The target is a MarR-family DNA-binding transcriptional regulator from Selenomonadaceae. The site is mostly helical, with a nonpolar patch beside a stretch rich in charged side chains.

Target sequence: MTMRIDDTLGYLICRTARKVHRHIEKIFSPYGLTVEQWVAMKILAEKPDVSQKELAMQMKKDPNTVKAIVDRLIKKDYVKREQNPVDRRAFLLQLTAAGRLLVDKLATADEQENRQLERELGEADTANMKKMLVQIEEMIRE

The starting design is a 67-residue helical minibinder: SRFRRYFEAERYIEEAGARGEISSEEKEELLDYLPHAFFPDASFAELFAKDPAAGVEELRRRLRAAQ

Computed backbone of the complex, before any changes:
């Protein structure tokens, strides 16, 4: 008897991550944002004086990919790039006033979705799930 | 490991979408299907690791066939 694909842990984890991503995407897509664009804006709201390299490290994404994300957010007038007055070789990223208003509007919806998921799982199961996900990440290495 | 190769494939598709090489909607559709194509088929995983562009094309073909 061969194990079904639905019974493998790796497939279930990755499939579930896609479903969660799609669910969260529905919060932001009416405002013209991808999930990646939302994540970038949320980081900038929390730490407004980061370089593009620092943003890429926090997003765990390739620098060219983050540049593309940032360029689109600049075109939408949600992010601006300014030269670092202390280190002329670096640019600092900041939310515009429009970008900050959008983050404020959507942050409550984002937090509410996370709290709903945690309520559905329950406190003990949520804590255990977080521990297991961290353990899995530590096992997955070269 | 199988997980590391999966996340490398995922990252390739995500970055292609972010750079505009594929549409955002196609990116999401390919990523939705990736676990289903990747985990049961070691030869597909090897193809993607060796030639990511060919991997995307094969993923695209399988997605169309499954719909």
């Amino acid at each position: 008897m061969t194990m079904r694909i639905d019974d493998t842990l790796g497939y279930l984890i990755c499939r579930t991550a896609r479903k969660v991503h799609r669910h969260i995407e529905k919060i932001f897509s009416p405002y013209g944002l991808t999930v990646e664009q939302w994540v970038a804006m949320k980081i900038l709201a929390e730490k407004p004086d980061v370089s593009q390299k620092e943003l890429a490290m926090q997003m765990k994404k390739d620098p060219n990919t983050v540049k593309a994300i940032v360029d689109r957010l600049i075109k939408k007038d949600y992010v601006k790039r300014e030269q670092n007055p202390v280190d002329r070789r670096a640019f600092l990223l900041q939310l515009t006033a429009a970008g900050r208003l959008l983050v404020d509007k959507l942050a409550t919806a984002d937090e509410q979705e996370n709290r709903q998921l945690e309520r559905e799982l329950g406190e003990a199961d949520t804590a255990n799930m977080k521990k297991m996900l961290v353990q899995i990440e530590e096992m997955i290495r070269e | 490991s199988r997980f590391r190769r999966y996340f490398e494939a995922e990252r390739y598709i995500e970055e292609a979408g972010a750079r505009g090489e594929i549409s955002s909607e196609e990116k999401e559709e390919l990523l939705d299907y990736l676990p289903h194509a990747f985990f049961p088929d070691a030869s597909f995983a090897e193809l993607f690791a060796k030639d990511p562009a060919a991997g995307v094309e094969e993923l695209r073909r399988r997605l169309r066939a499954a719909q």

Every structure and binding effect here is computed, not measured. Each step makes one or two swaps in the binder and is compared with the incumbent, the best design so far.

## Step 1: Ser24 to Asp

Ser24, on binder helix 2, only grazes target Thr34. The predicted interaction benefits from Asp, and this variant becomes the incumbent. Asp24 forms a salt bridge with target Arg72, the likely source of the gain. Helix 1 also picks up contacts, including binder Phe7 against target Ile140.

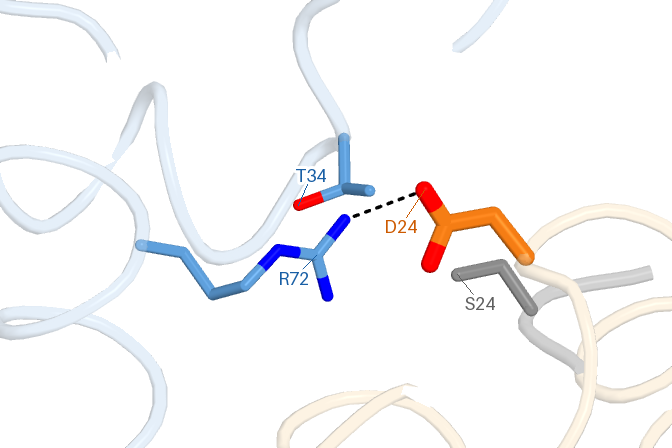
Ser24 to Asp, with the old side chain gray, the new one orange, and target Thr34 and Arg72 blue. Here and below, any dashes link polar atoms that lie close in one sampled model; the text counts only contacts that most of the models share.

## Step 2: Phe3 to Leu

Phe3, on helix 1, rests against target Gly10 and Ile140. The computed call on Leu is better, so it is kept. Leucine has the same partners, and the contacts leave the gain largely unexplained; a smaller aliphatic group may simply fit more easily.

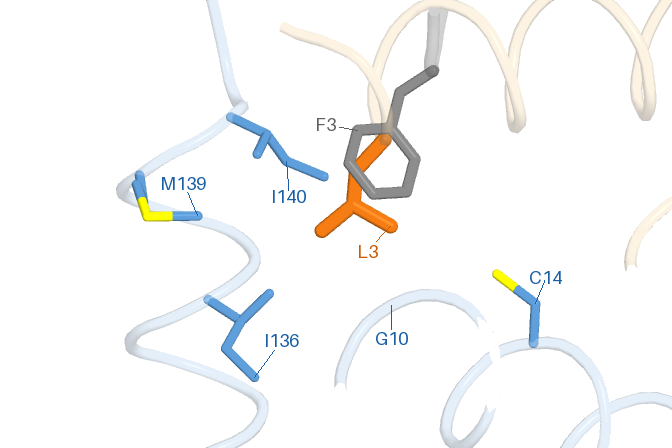
Phe3 to Leu, with target Gly10, Cys14, Ile136, Met139 and Ile140.

## Step 3: Tyr33 to Leu and His36 to Glu

On helix 2, Tyr33 has no lasting target contact, while His36 brushes target Ile5 and Tyr11. Against the incumbent, the variant has the advantage in predicted binding, and both swaps carry forward. Leu33 remains unengaged, but binder Glu36 lies against target Tyr11 and hydrogen-bonds to it. That bond may help, though neither swap is tested alone.

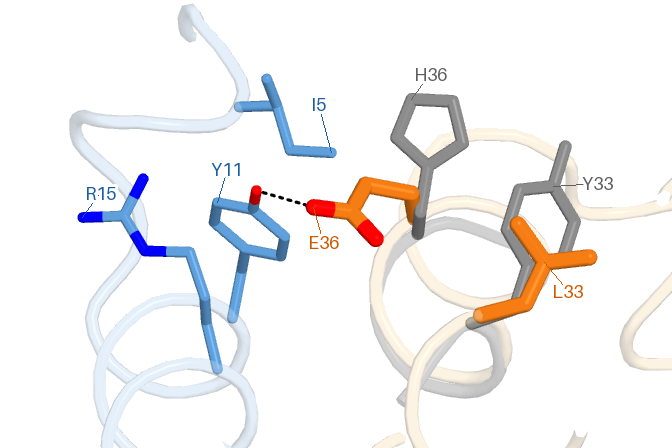
His36 to Glu and Tyr33 to Leu, with target Ile5, Tyr11 and Arg15.

## Step 4: Glu29 to Gln

Glu29, on helix 2, makes glancing contact with target Arg22. With Gln, the complex is expected to be about as stable as before, and the incumbent stays. Gln29 is just as peripheral, suggesting that charge matters little here.

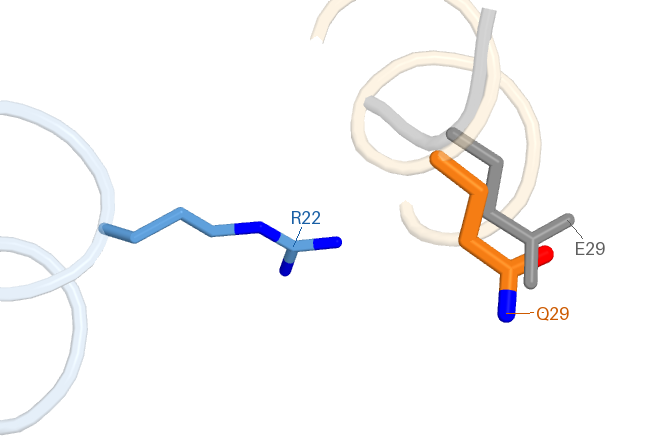
Glu29 to Gln, with target Arg22.

## Step 5: Leu3 to Tyr and Glu28 to Lys

Leu3 touches target Gly10 and Ile140. Glu28, on helix 2, forms a salt bridge with target Arg18, hydrogen-bonds to His21 and leans on Arg22, near the target's acidic Glu25 and Glu36. The modelled interaction suffers greatly, and both swaps are dropped.

Tyr3 keeps leucine's partners, whereas Lys28 leaves the target's arginines and histidine to pair with its Glu25. Losing that network is the likelier cause, although tyrosine's bulk may contribute.

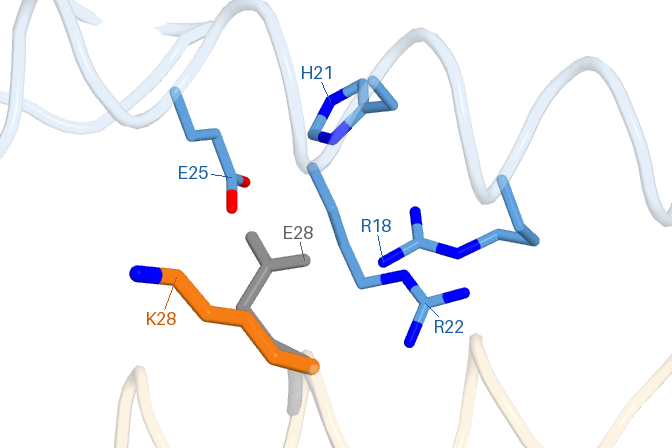
Glu28 to Lys, with target Arg18, His21, Arg22 and Glu25.

## Step 6: Arg4 to Gln

Arg4, on helix 1, lies against the target's terminal Glu142. The computed call is no real difference, so Arg remains. Gln4 touches target Ile140 instead, apparently an even trade.

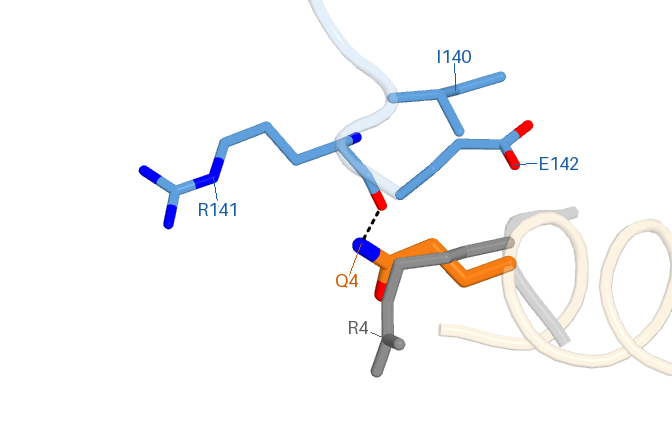
Arg4 to Gln, with target Ile140, Arg141 and Glu142.

## Step 7: Ala18 to Lys

Ala18, on helix 1, lightly touches target Thr65, Ala68, Ile69 and Arg72. In predicted binding, the incumbent holds a large advantage. Lys18 finds no steady partner, and binder Glu14, Glu15 and Asp24 lose contacts with target Lys61, Thr65 and Thr34, respectively. A long, positive side chain probably cannot fit here without displacing the binder.

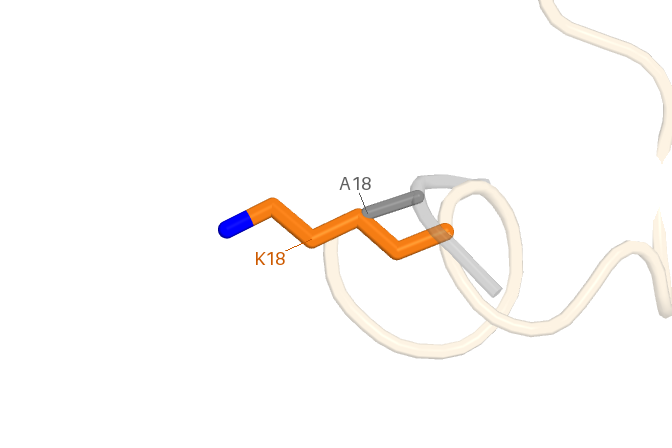
Ala18 to Lys, with the old binder laid onto the new pose and no target residue near enough to draw.

## Step 8: Glu14 to Lys

Glu14, on helix 1, forms a salt bridge with target Lys61 but also sits near target Glu36. If the binder acquires Lys, the complex is predicted to be less stable, so Glu stays. Lys14 loses the bridge and scarcely reaches target Glu36. The existing attraction seems worth more than relief from a nearby like charge.

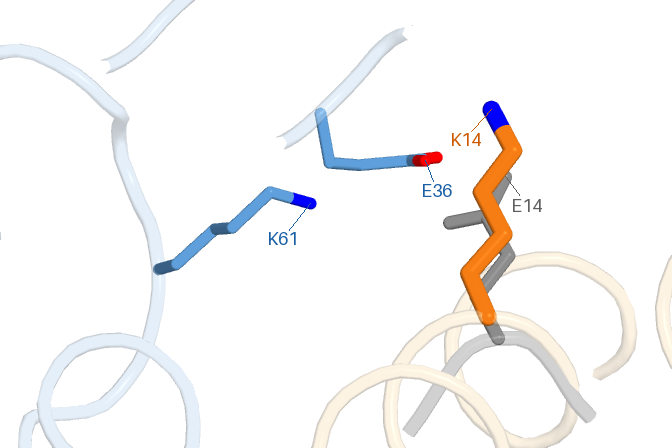
Glu14 to Lys, with target Glu36 and Lys61.

## Step 9: Leu3 to Met and Ala53 to Glu

Leu3 sits against target Gly10 and Ile140; Ala53, on helix 4, has no regular target partner. The predicted interaction is essentially unaffected, and neither swap is kept. Met3 covers the same residues and Glu53 stays unengaged, suggesting that another aliphatic side chain can serve at position 3.

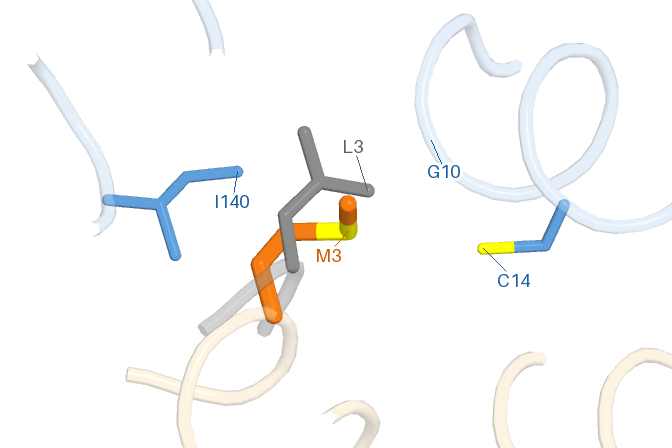
Leu3 to Met, with target Gly10, Cys14 and Ile140.

## Step 10: Asp32 to Phe

Asp32, on helix 2, forms salt bridges with target Arg18 and Arg22. The computed call on Phe is worse, and the incumbent stands. The ring lies along target Arg18, Lys19 and Arg22, but packing apparently cannot replace the charge pairing, even though binder Glu10 now bridges to target Arg18.

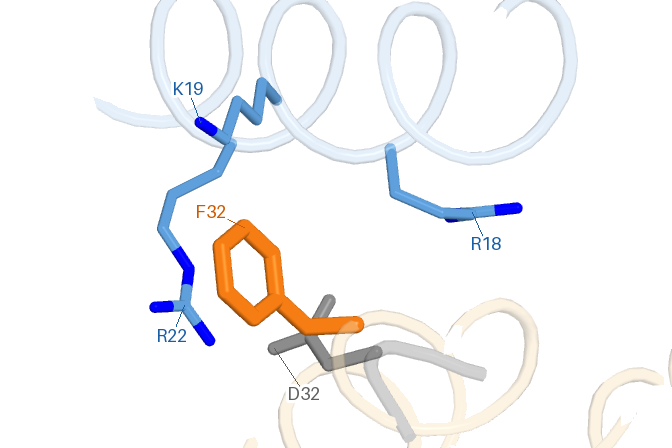
Asp32 to Phe, with target Arg18, Lys19 and Arg22.

## Step 11: Leu31 to Ala and Asp32 to Glu

Leu31, on helix 2, presses against target Arg18, while Asp32 pairs with both that arginine and target Arg22. Predicted binding favors the incumbent by a wide margin. Ala31 hardly reaches target Arg18, and Glu32 bridges only to target Arg22. Both swaps loosen the hold on the same arginine, which may explain the drop, but their shares cannot be separated.

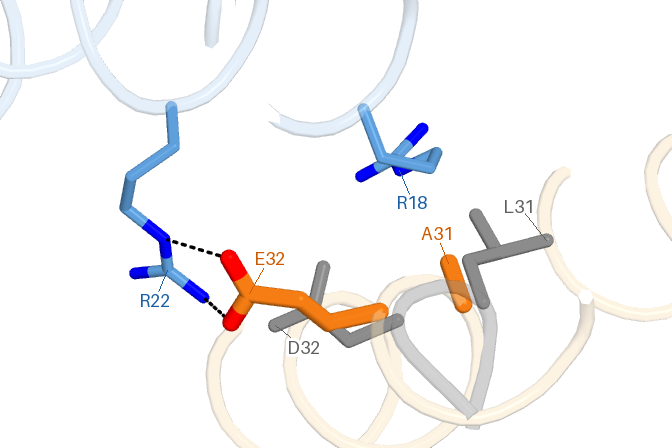
Asp32 to Glu and Leu31 to Ala, with target Arg18 and Arg22.

## Step 12: Glu15 to Phe and Pro40 to Gly

Glu15, on helix 1, touches target Thr65 near the like-charged target Asp62. Pro40, on helix 2, rests on target Ile5. With these swaps the complex is expected to be more stable, and the variant becomes the incumbent.

Phe15 lies against target Asn64 and Thr65, while Gly40 only skims target Ile5. Trading repulsion for broader packing is a plausible reason, although the glycine may also play a part.

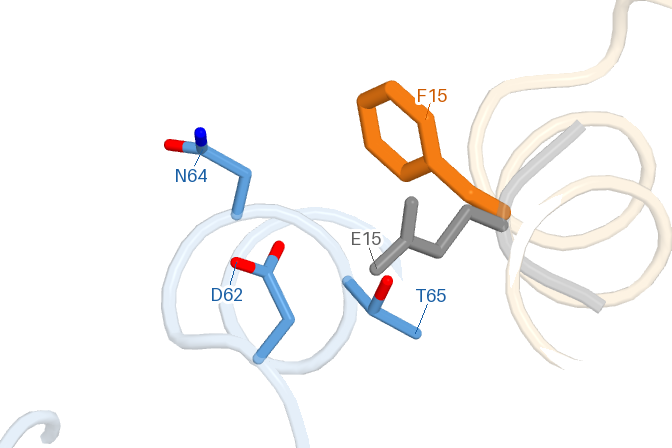
Glu15 to Phe, with target Asp62, Asn64 and Thr65.

## Step 13: Asp24 to Thr and Glu28 to Phe

Asp24 touches target Thr34 and pairs with target Arg72; Glu28 engages target Arg18, His21 and Arg22. The predicted interaction suffers severely, and both swaps are discarded. The variant cannot be placed reliably on the target, so its contacts are unknown. Removing both acids presumably costs their salt bridges to the arginines.

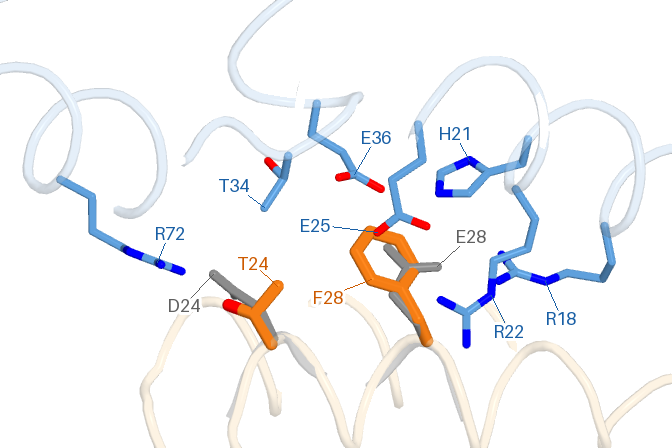
Glu28 to Phe and Asp24 to Thr, laid onto the earlier design's pose, with target Arg18, His21, Arg22, Glu25, Thr34, Glu36 and Arg72.

## Step 14: Asp24 to Tyr and Lys27 to Asn

Asp24 bridges to target Arg72, and Lys27, a turn further along helix 2, to target Glu36. The computed call is worse, so neither swap survives. Tyr24 touches target Thr34 and hydrogen-bonds to target Glu25, while Asn27 has no stable partner. The new bond probably cannot repay the lost salt bridges and the packing that slips elsewhere.

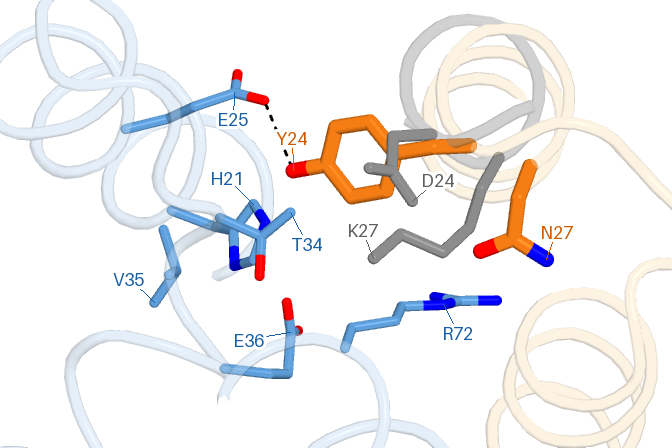
Asp24 to Tyr and Lys27 to Asn, with target His21, Glu25, Thr34, Val35, Glu36 and Arg72.

## Step 15: Arg4 to Lys

Arg4 still rests on target Glu142. In predicted binding, Lys roughly ties with the incumbent, which stays. Lys4 preserves both the charge and the contact, consistent with a tolerant position.

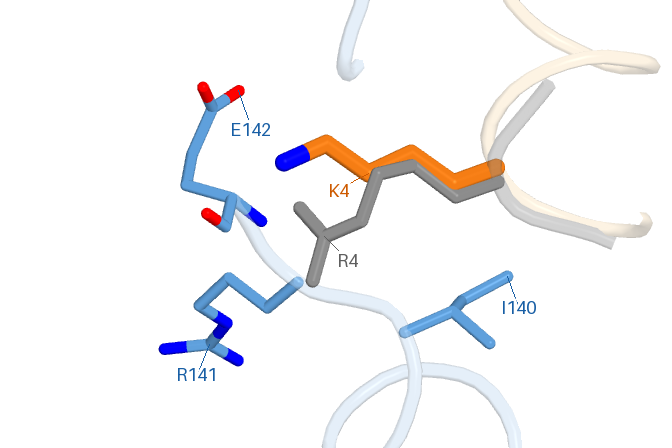
Arg4 to Lys, with target Ile140, Arg141 and Glu142.

## Step 16: Glu14 to Asp

Glu14 pairs with target Lys61, close to target Glu36. With Asp, the modelled complex is about as stable as before, and Glu is retained. The shorter acid makes the same bridge. Taken with step 8, this suggests that charge matters more than length here.

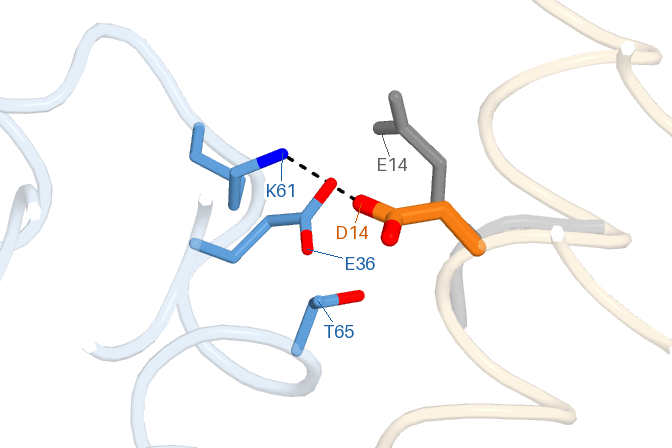
Glu14 to Asp, with target Glu36, Lys61 and Thr65.

## Step 17: Asp32 to Gln

Asp32 bridges target Arg18 and Arg22. The predicted interaction suffers with Gln, so Asp stays. Gln32 touches both arginines and hydrogen-bonds to the backbone of target Arg18, but forms no salt bridge, and binder Glu28 loses some contacts too. As with Phe, the missing negative charge is the likely problem.

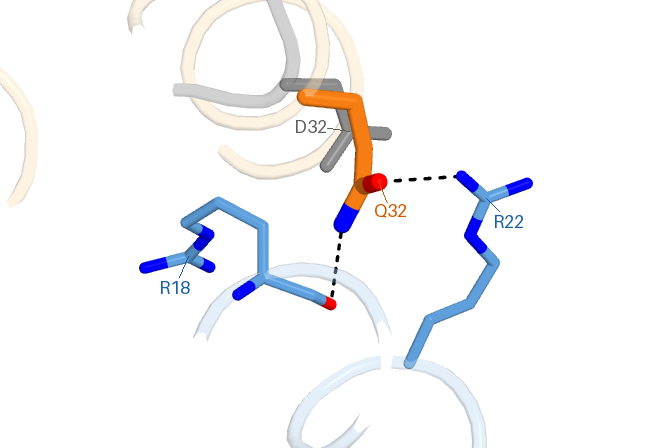
Asp32 to Gln, with target Arg18 and Arg22.

## What the target wants

The best design is the incumbent from step 12, carrying Phe3 to Leu, Glu15 to Phe, Ser24 to Asp, Tyr33 to Leu, His36 to Glu and Pro40 to Gly. It is predicted to bind far better than the start, with a confidently modelled interface.

Final sequence: SRLRRYFEAERYIEFAGARGEISDEEKEELLDLLPEAFFGDASFAELFAKDPAAGVEELRRRLRAAQ

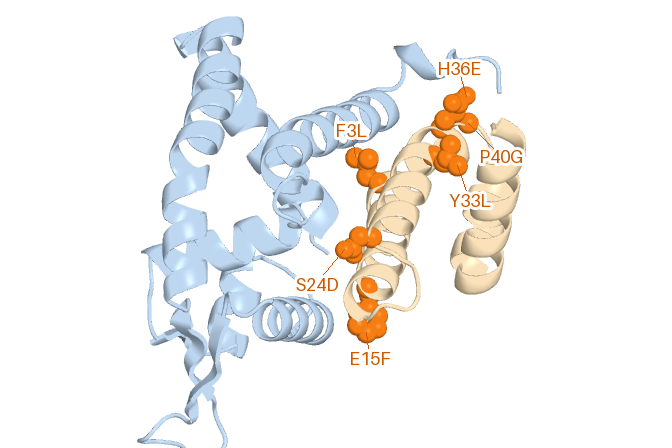
The final complex, with the target pale blue, the binder pale orange, and side chains that differ from the start as orange spheres.

The predictions favor acids on binder helix 2 facing the target's arginines: Asp24 for Arg72, Glu28 for Arg18, and Asp32 for both Arg18 and Arg22, with binder Leu31 packing alongside. They also favor an acid at position 14 for target Lys61. Binder Lys27 complements target Glu36, although positions 27, 28 and 31 are changed only in paired swaps.

Binder Leu3, Tyr6, Phe7, Pro35 and Phe39 cover the nonpolar patch around target Gly10, Tyr11, Cys14 and Ile140, with an aliphatic side chain preferred at position 3. Binder Phe15, favored together with Gly40, adds packing on target Asn64 and Thr65. Positions 4 and 29 tolerate the polar swaps tried.

The predictions argue for keeping binder position 18 small, and against reversing the charge at 14 or giving up the salt bridges to the target's arginines for aromatic packing or neutral hydrogen bonds.